Side-chain swaps in an antibody Fv against an S1 domain protein

The target was an RNA binding S1 domain protein from Actinomycetes.

Target sequence: MPHQDGAHSAWDLFVAGHEVGDVLIAPVTKAVPVGVFVRLSKTIEGLVHQDSLSGAPDVGDLLRVRIDEIDRTRRRVRLSAS

Starting Fv, numbered sequentially along each chain: VH: DVQLQESGPSLVKPSQTLSLTCSVTGDSVSSDIWSWIRKFPGNRLEYMGYVSNSGDADYNPSLKSRISITRDTSKNQYYLDLNSVTTEDTATYYCANMNPEYWGQGTLVTVSA VL: DIVLTQSPATLSVTPGNSVSLSCRASQSISTDLHWYQQKSHESPRLLIKAATIRLSGIPSRFSGSGSGTDFTLSINSVETEDFGMYFCQQLSDGTFTFGGGTKLEIK

Folding the sequences together gives this model.
């Protein structure tokens, strides 16, 4: 199947439009033991590791985050709270 | 307990700069992200922009050419400057933190010749 | 640009009855939607975050539902203190756009 669906296309757009060091405001979508996920675009989430958090943000809270790493193999964005 | 209070002129002439101050008590302006939101006649709300705890700002694209949001940590205040106003900028202006638990009471600014 | 369309523009209700307020997004925003209440002469108040999560101190008669493009705020057994404006806000793309609001008024 040579076709890519919309989620894959959103990833390509995100990677083309962002780079390590960019700062974004994003809502928390879920908490996990190692930190929180935040919404970066319609289908793209990034992980904010707990080491950079000064508190325990709840789902729906907005965080100011910086892109630390874009992992193209796993299609993940690693973030820190700034 | 955190309190926010807007201050500034209630009447501004077209083409002038609208300048408002938000005074923050009960928390440091450097410890949160602070925003401006306005409500037009007819009850439409518009997010205007923020200034971060590091002093960086970002703005609604519809306003970016004429808006500035800044802060002064020594006075524990942050500010809105909106340039080149027209009658369409008549609104009640609110200051609020970014995850808005705290709001000012709002201040009505009328833009009129 | 993400557009939020709230309907109806005005909703008249007798206290004690239940209502549902609609917010529709022009494109999917997952669950990145907040609901606000604004009573006359007051600042807005956040009721529901992330489409379904009621904030502490908000009465249980308020509930949010939906995901993607269609969202609902439900008020079970409306009380006289509930009359006012209700706004949705999307948080998906950094512009934080509000819907046009629904006025809840006494019938």
């Amino acid at each position: 199947m040579p076709h890519q669906d919309g989620a894959h296309s959103a990833w390509d757009l995100f990677v083309a439009g962002h780079e390590v060091g960019d700062v974004l405001i994003a809502p928390v979508t879920k908490a996990v033991p190692v930190g929180v996920f935040v919404r970066l675009s319609k289908t793209i989430e990034g992980l904010v590791h707990q080491d950079s958090l000064s508190g325990a943000p709840d789902v729906g809270d907005l965080l100011r985050v910086r892109i630390d790493e874009i992992d193209r193999t796993r299609r993940r964005v690693r973030l820190s709270a700034s | 307990d955190v309190q926010l209070q807007e201050s500034g002129p209630s009447l501004v002439k077209p083409s002038q700069t609208l300048s408002l101050t938000c005074s923050v008590t009960g928390d440091s302006v450097s410890s949160d992200i602070w925003s401006w939101i306005r409500k037009f006649p007819g009850n439409r709300l518009e997010y205007m922009g923020y200034v971060s705890n590091s002093g960086d700002a970002d703005y609604n694209p519809s306003l970016k050419s004429r808006i500035s949001i800044t802060r002064d940590t020594s006075k524990n205040q942050y500010y809105l400057d909106l340039n080149s106003v027209t009658t369409e900028d008549t609104a009640t202006y609110y200051c609020a933190n970014m995850n808005p638990e705290y709001w000012g009471q709002g201040t009505l600014v009328t833009v009129s010749a | 640009d993400i557009v939020l369309t709230q309907s109806p523009a005005t909703l008249s209700v007798t206290p004690g009855n239940s209502v549902s307020l609609s917010c529709r997004a022009s494109q999917s925003i997952s669950t990145d939607l907040h609901w606000y209440q604004q009573k006359s002469h007051e600042s807005p108040r956040l009721l529901i975050k992330a489409a379904t999560i009621r904030l502490s101190g908000i009465p249980s008669r308020f509930s949010g539902s939906g995901s993607g493009t269609d969202f609902t705020l439900s008020i079970n057994s409306v009380e006289t203190e509930d009359f006012g404006m209700y706004f949705c806000q999307q948080l998906s793309d950094g512009t934080f756009t509000f819907g046009g609001g629904t006025k809840l008024e006494i019938k």

All structures and binding changes here were computed predictions rather than measurements.

1. Light-chain Q27Y and S30D, both in CDR-L1, together ranked higher than the starting design and became the baseline. Y27 rested against target K42, which glutamine had only grazed. D30 turned a hydrogen bond with target R39 into a salt bridge, despite lying near the similarly charged target E45. Either swap could have supplied the gain.

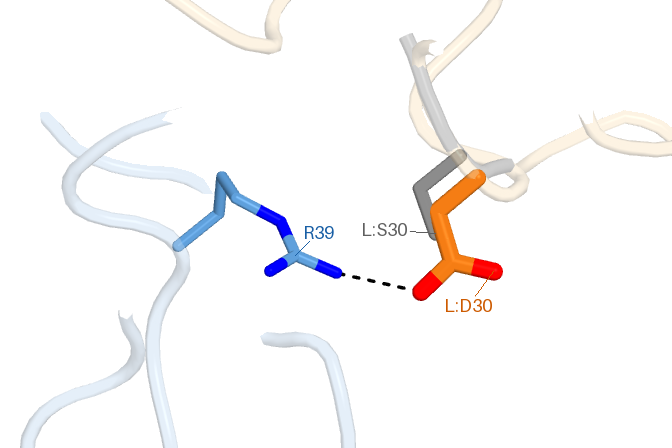
Light-chain S30D beside target R39, with the old side chain gray, the new one orange and the target blue. Throughout, dashed lines are the polar contacts of just the one model drawn; the text follows the consensus of the predictions, so the two can differ.

2. Light-chain Y27N with D32S ranked far below the baseline. Y27 had contacted target K42 and D32 had formed a salt bridge with target R39, but this candidate could not be placed reliably. Giving up both the ring and the charge may have left CDR-L1 too little to hold with.

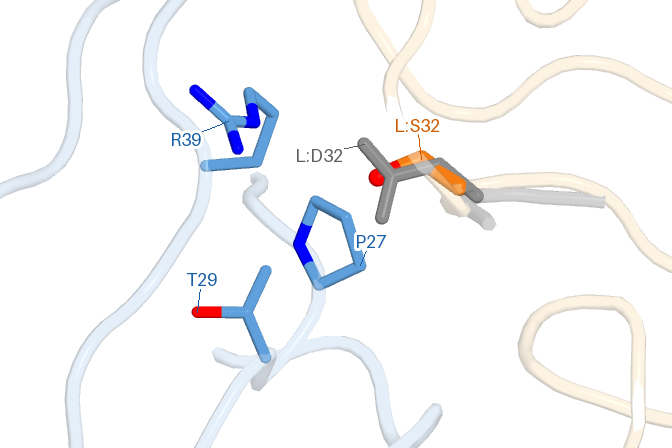
Light-chain D32S with target P27, T29 and R39.

3. With light-chain F96I in CDR-L3, predicted binding was reduced. Phenylalanine had spanned target I25 and L62, whereas isoleucine reached only L62. New contacts elsewhere, including a hydrogen bond from heavy-chain Y50 to target R64, apparently did not offset the poorer coverage of this hydrophobic patch.

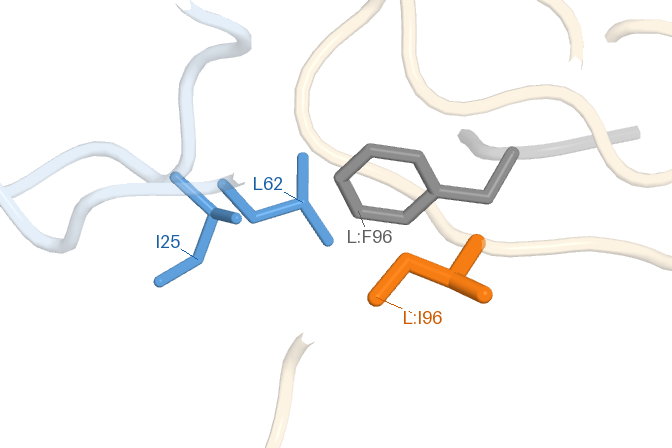
Light-chain F96I with target I25 and L62.

4. Heavy-chain N99H plus light-chain S28E ranked far worse, with no dependable binding geometry. In CDR-H3, N99 had fitted against target D61 and L62 and hydrogen-bonded to the L62 backbone, while S28 had only brushed target K42. That makes histidine the likelier culprit, though neither swap was tested alone.

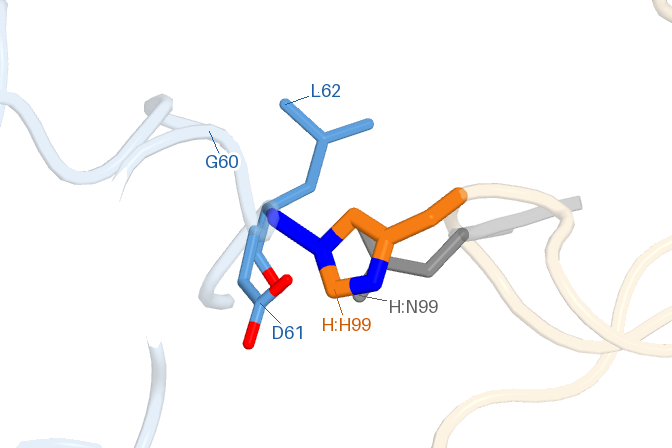
Heavy-chain N99H with target G60, D61 and L62.

5. Light-chain L91W sharply reduced predicted binding. This CDR-L3 leucine had nestled against target P27 and L62, and with tryptophan no convincing complex emerged. The large indole was probably too bulky for the space.

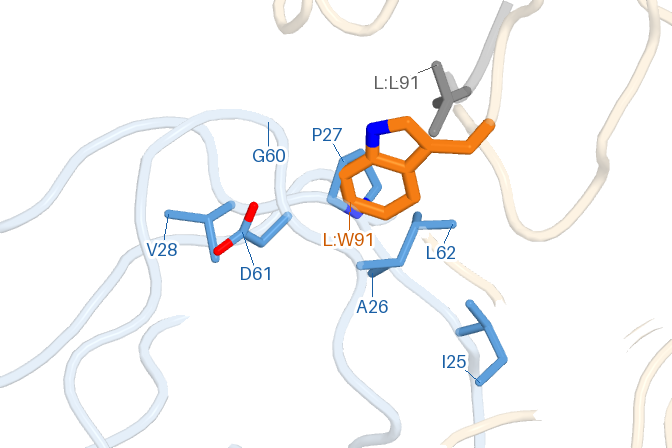
Light-chain L91W laid onto the earlier pose, near target P27, G60 and L62.

6. Pairing light-chain K49R with F96M also ranked far lower. Framework residue K49 had formed salt bridges with target D58 and D61, and F96 had covered target I25 and L62. The new arrangement was uncertain. Arginine preserved the charge, so its different shape, the missing aromatic ring, or both may have been responsible.

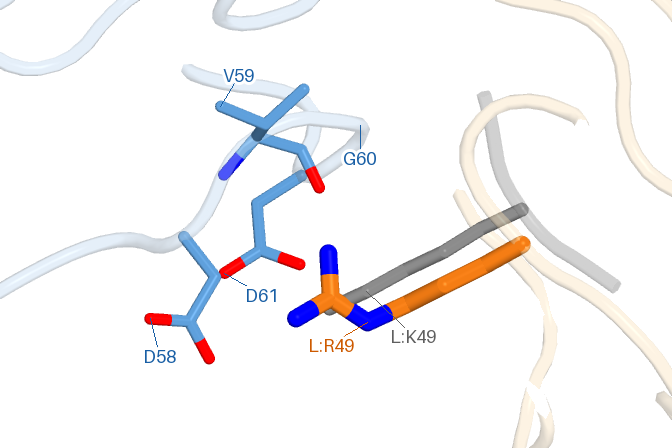
Light-chain K49R laid onto the earlier pose, with target D58, V59, G60 and D61.

7. Light-chain D32L improved the modelled interface and was carried forward. It surrendered a salt bridge to target R39, but leucine still lay against that residue and also reached target P27 and T29. Some contacts elsewhere dropped away, including light-chain F96 with target I25. This spot seemingly rewarded nonpolar coverage over charge, perhaps because light-chain D30 already paired with R39.

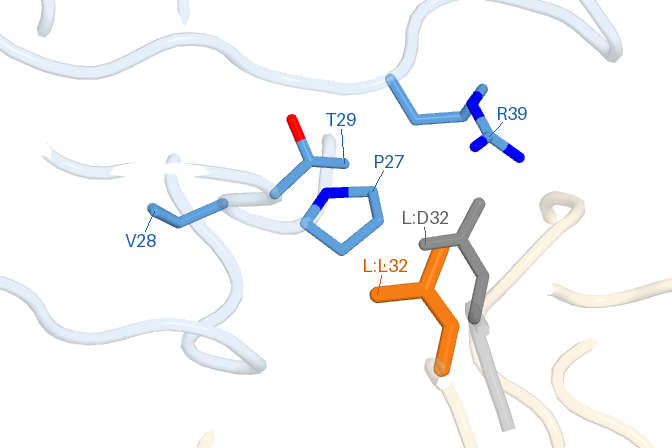
Light-chain D32L with target P27, V28, T29 and R39.

8. Light-chain L91N ranked far worse than the new baseline and left the binding orientation unresolved. Asparagine is close to leucine in size, so the likely problem was a polar amide where leucine had met the nonpolar target P27 and L62.

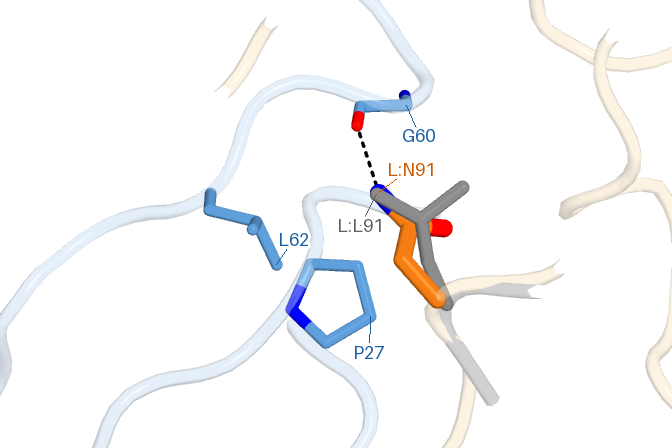
Light-chain L91N with target P27, G60 and L62.

9. The light-chain L91I candidate was predicted to bind more tightly and became the baseline. Isoleucine kept the contact with target P27 and exchanged target L62 for G60, while heavy-chain I33 picked up target I25. Branching nearer the backbone presumably gave a better fit without sacrificing hydrophobicity.

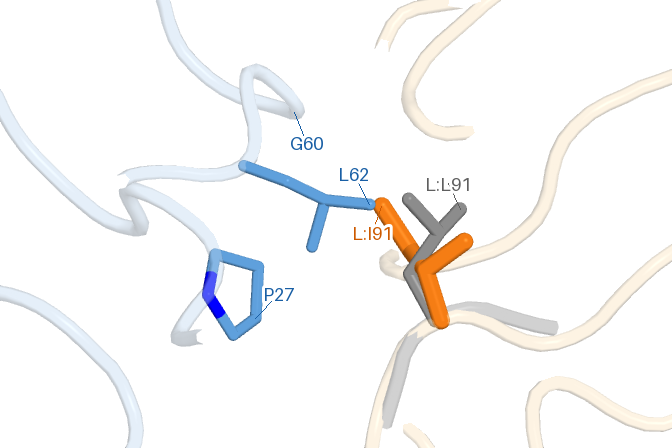
Light-chain L91I with target P27, G60 and L62.

10. Heavy-chain D58G left predicted binding essentially unchanged and was not kept. Neither residue at this CDR-H2 position engaged the target consistently. The contact between heavy-chain I33 and target I25 disappeared at no evident cost.

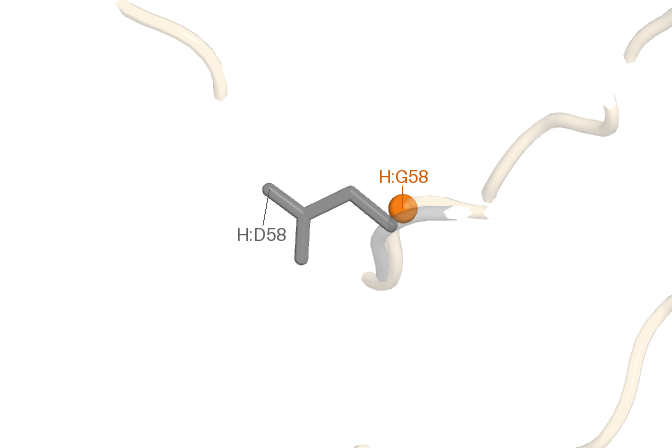
Heavy-chain D58G, with no target residue close enough to draw.

11. Heavy-chain S54N combined with light-chain Y27Q ranked lower. N54 gained a hydrogen bond to target R64, but neighbouring heavy-chain N53 lost its bond to the target S82 backbone, and Q27 only skimmed target K42 where tyrosine had leaned on it. Either loss might have outweighed the new bond.

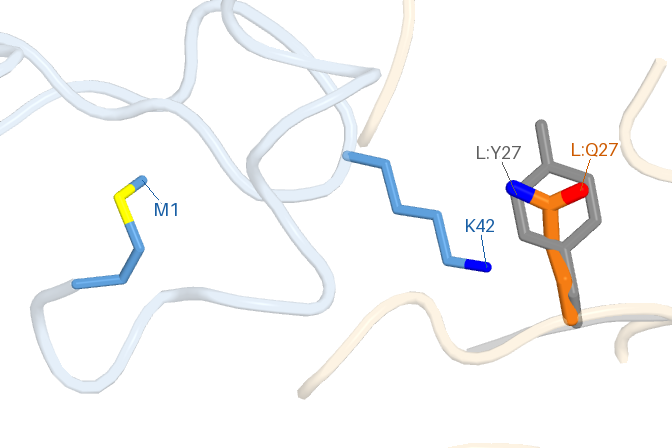
Light-chain Y27Q with target M1 and K42.

12. Light-chain D30G ranked about level with the baseline, so D30 stayed. Its salt bridge to target R39 gave way to a glancing contact, suggesting that this bridge contributed little overall in this setting.

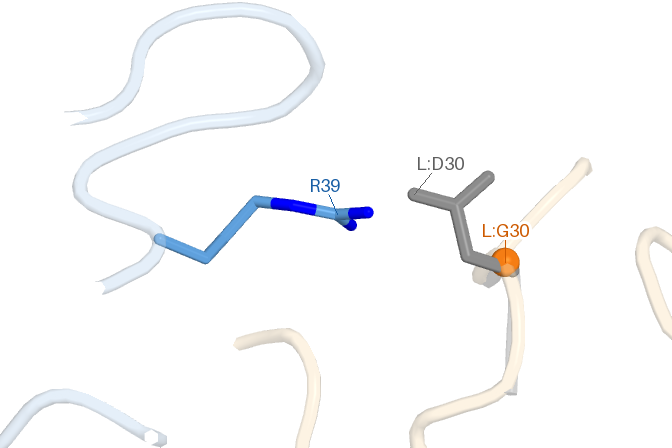
Light-chain D30G with target R39.

13. With light-chain L32I and I53L, the modelled interface deteriorated badly. I32 retained target P27 and T29 but lost R39, while position 53 in CDR-L2 remained marginal near target V59. Light-chain I91 also shifted from target G60 to L62, and light-chain D30 came near target E45. Altered branching at 32 may have unsettled the fit, but its effect was not isolated.

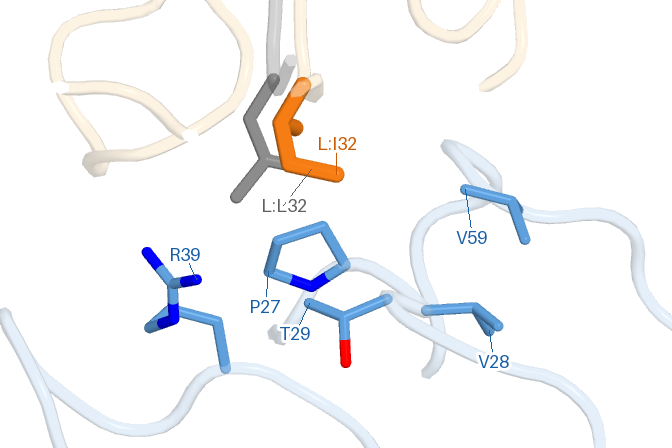
Light-chain L32I with target P27, T29, R39 and V59.

14. Heavy-chain S54A with light-chain S92E improved predicted binding, and both swaps entered the baseline. Alanine, like serine, hardly met target R64. In CDR-L3, E92 replaced a hydrogen bond to target R39 with a salt bridge. That charge pair is the more visible explanation, although alanine may have contributed.

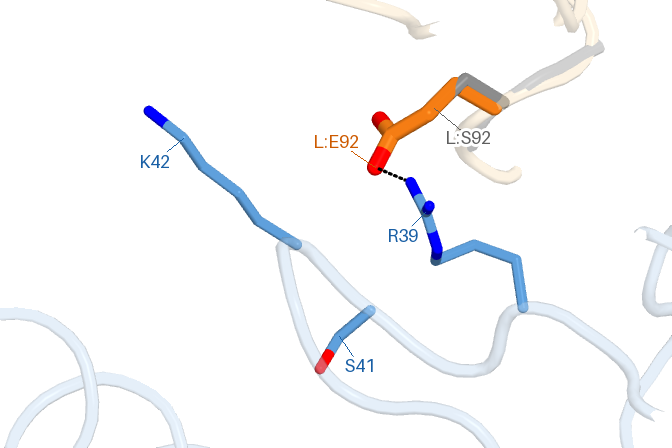
Light-chain S92E with target R39, S41 and K42.

15. Heavy-chain N99S and light-chain I91Y together ranked much lower, and no trustworthy complex was predicted. Serine may have been too short for the bond N99 made to the target L62 backbone. Tyrosine may have crowded target P27 and G60 where isoleucine had fitted, echoing the tryptophan result.

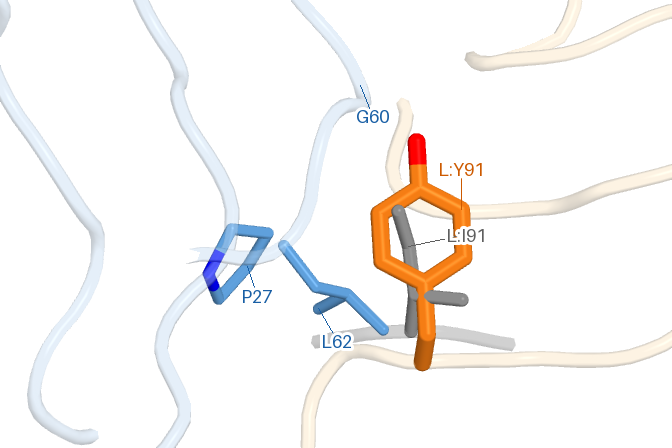
Light-chain I91Y with target P27, G60 and L62.

16. The heavy-chain P100R candidate was predicted to bind more weakly. Neither residue made lasting contact with the target, and the binder actually gained contacts elsewhere, so the contacts do not explain the result. Proline may have helped shape CDR-H3.

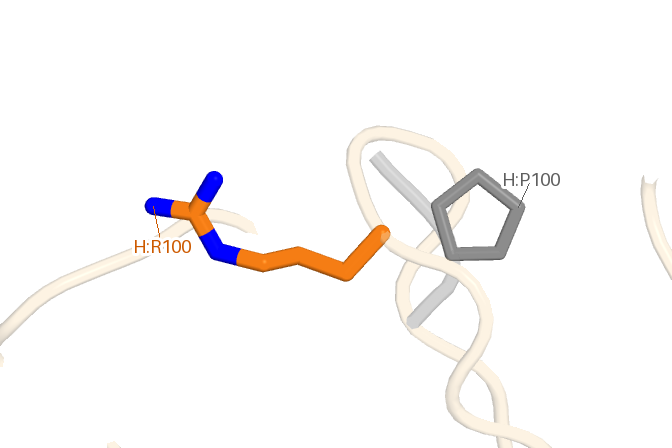
Heavy-chain P100R, with no target residue within drawing range.

17. Predicted binding fell steeply with heavy-chain N99Y plus light-chain E92Q. Tyrosine preserved the contacts with target D61 and L62, including the backbone bond, and added a hydrogen bond to D61. Q92 reduced the salt bridge with target R39 to a hydrogen bond. The lost charge, strain from accommodating tyrosine, or both could have caused the drop.

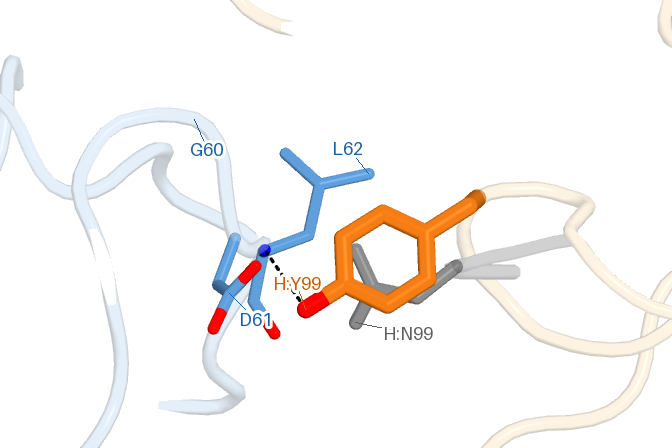
Heavy-chain N99Y with target G60, D61 and L62.

18. Heavy-chain Y50V with S52I, both in CDR-H2, ranked far worse. V50 still met target I25, while I52 touched target V23, I25 and R64, replacing serine's hydrogen bond to R64 with one from its backbone. However, heavy-chain D56 lost its salt bridge to R64, heavy-chain N53 lost its bond to target S82, and heavy-chain R71 brought positive charge near R64. The added hydrophobic contact apparently could not repay that disruption.

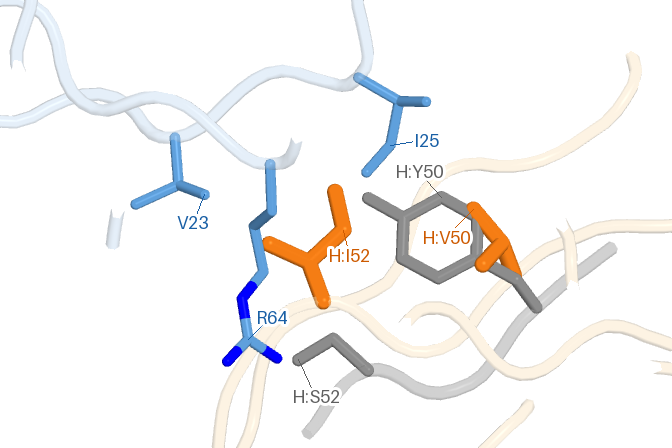
Heavy-chain Y50V and S52I with target V23, I25 and R64.

Candidate 14 was the best overall, ranking far above the start with a confidently predicted interface. It carried heavy-chain S54A and light-chain Q27Y, S30D, D32L, L91I and S92E.

Final Fv: VH: DVQLQESGPSLVKPSQTLSLTCSVTGDSVSSDIWSWIRKFPGNRLEYMGYVSNAGDADYNPSLKSRISITRDTSKNQYYLDLNSVTTEDTATYYCANMNPEYWGQGTLVTVSA VL: DIVLTQSPATLSVTPGNSVSLSCRASYSIDTLLHWYQQKSHESPRLLIKAATIRLSGIPSRFSGSGSGTDFTLSINSVETEDFGMYFCQQIEDGTFTFGGGTKLEIK

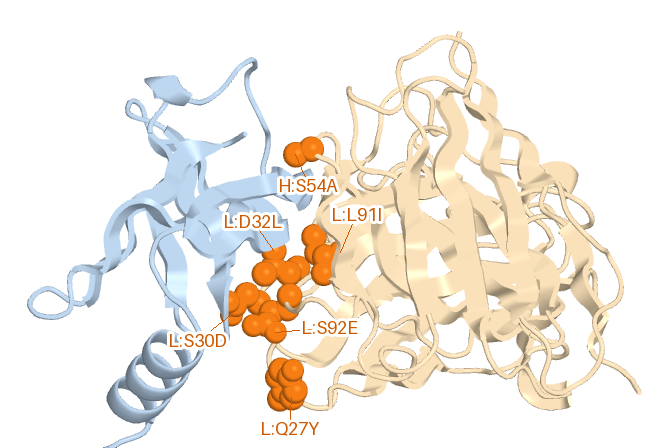
The final complex, with the target pale blue, the binder pale orange and side chains that differ from the start as orange spheres.

For this target, the predictions favor medium-sized aliphatic residues around target P27, specifically light-chain L32 and I91, with aromatic light-chain F96 against target L62. Shape appears to matter as much as hydrophobicity: at light-chain 91, isoleucine beat leucine, while candidates with aromatics or asparagine ranked far lower.

Around that core, the favored design matches the target's charges. Light-chain E92 pairs with target R39, light-chain K49 with target D58 and D61, and heavy-chain D56 with target R64, whereas the acid at light-chain 30 appears optional. It also keeps light-chain Y27 against target K42, heavy-chain N99 bonded to the target L62 backbone, and heavy-chain P100 next to it.

The predictions argue against bulk or polarity at light-chain 91 and against removing the ring at light-chain 96. On the weaker evidence of paired swaps, they also discourage replacing heavy-chain N99 or trading the polar CDR-H2 network around target R64 for hydrophobic contact.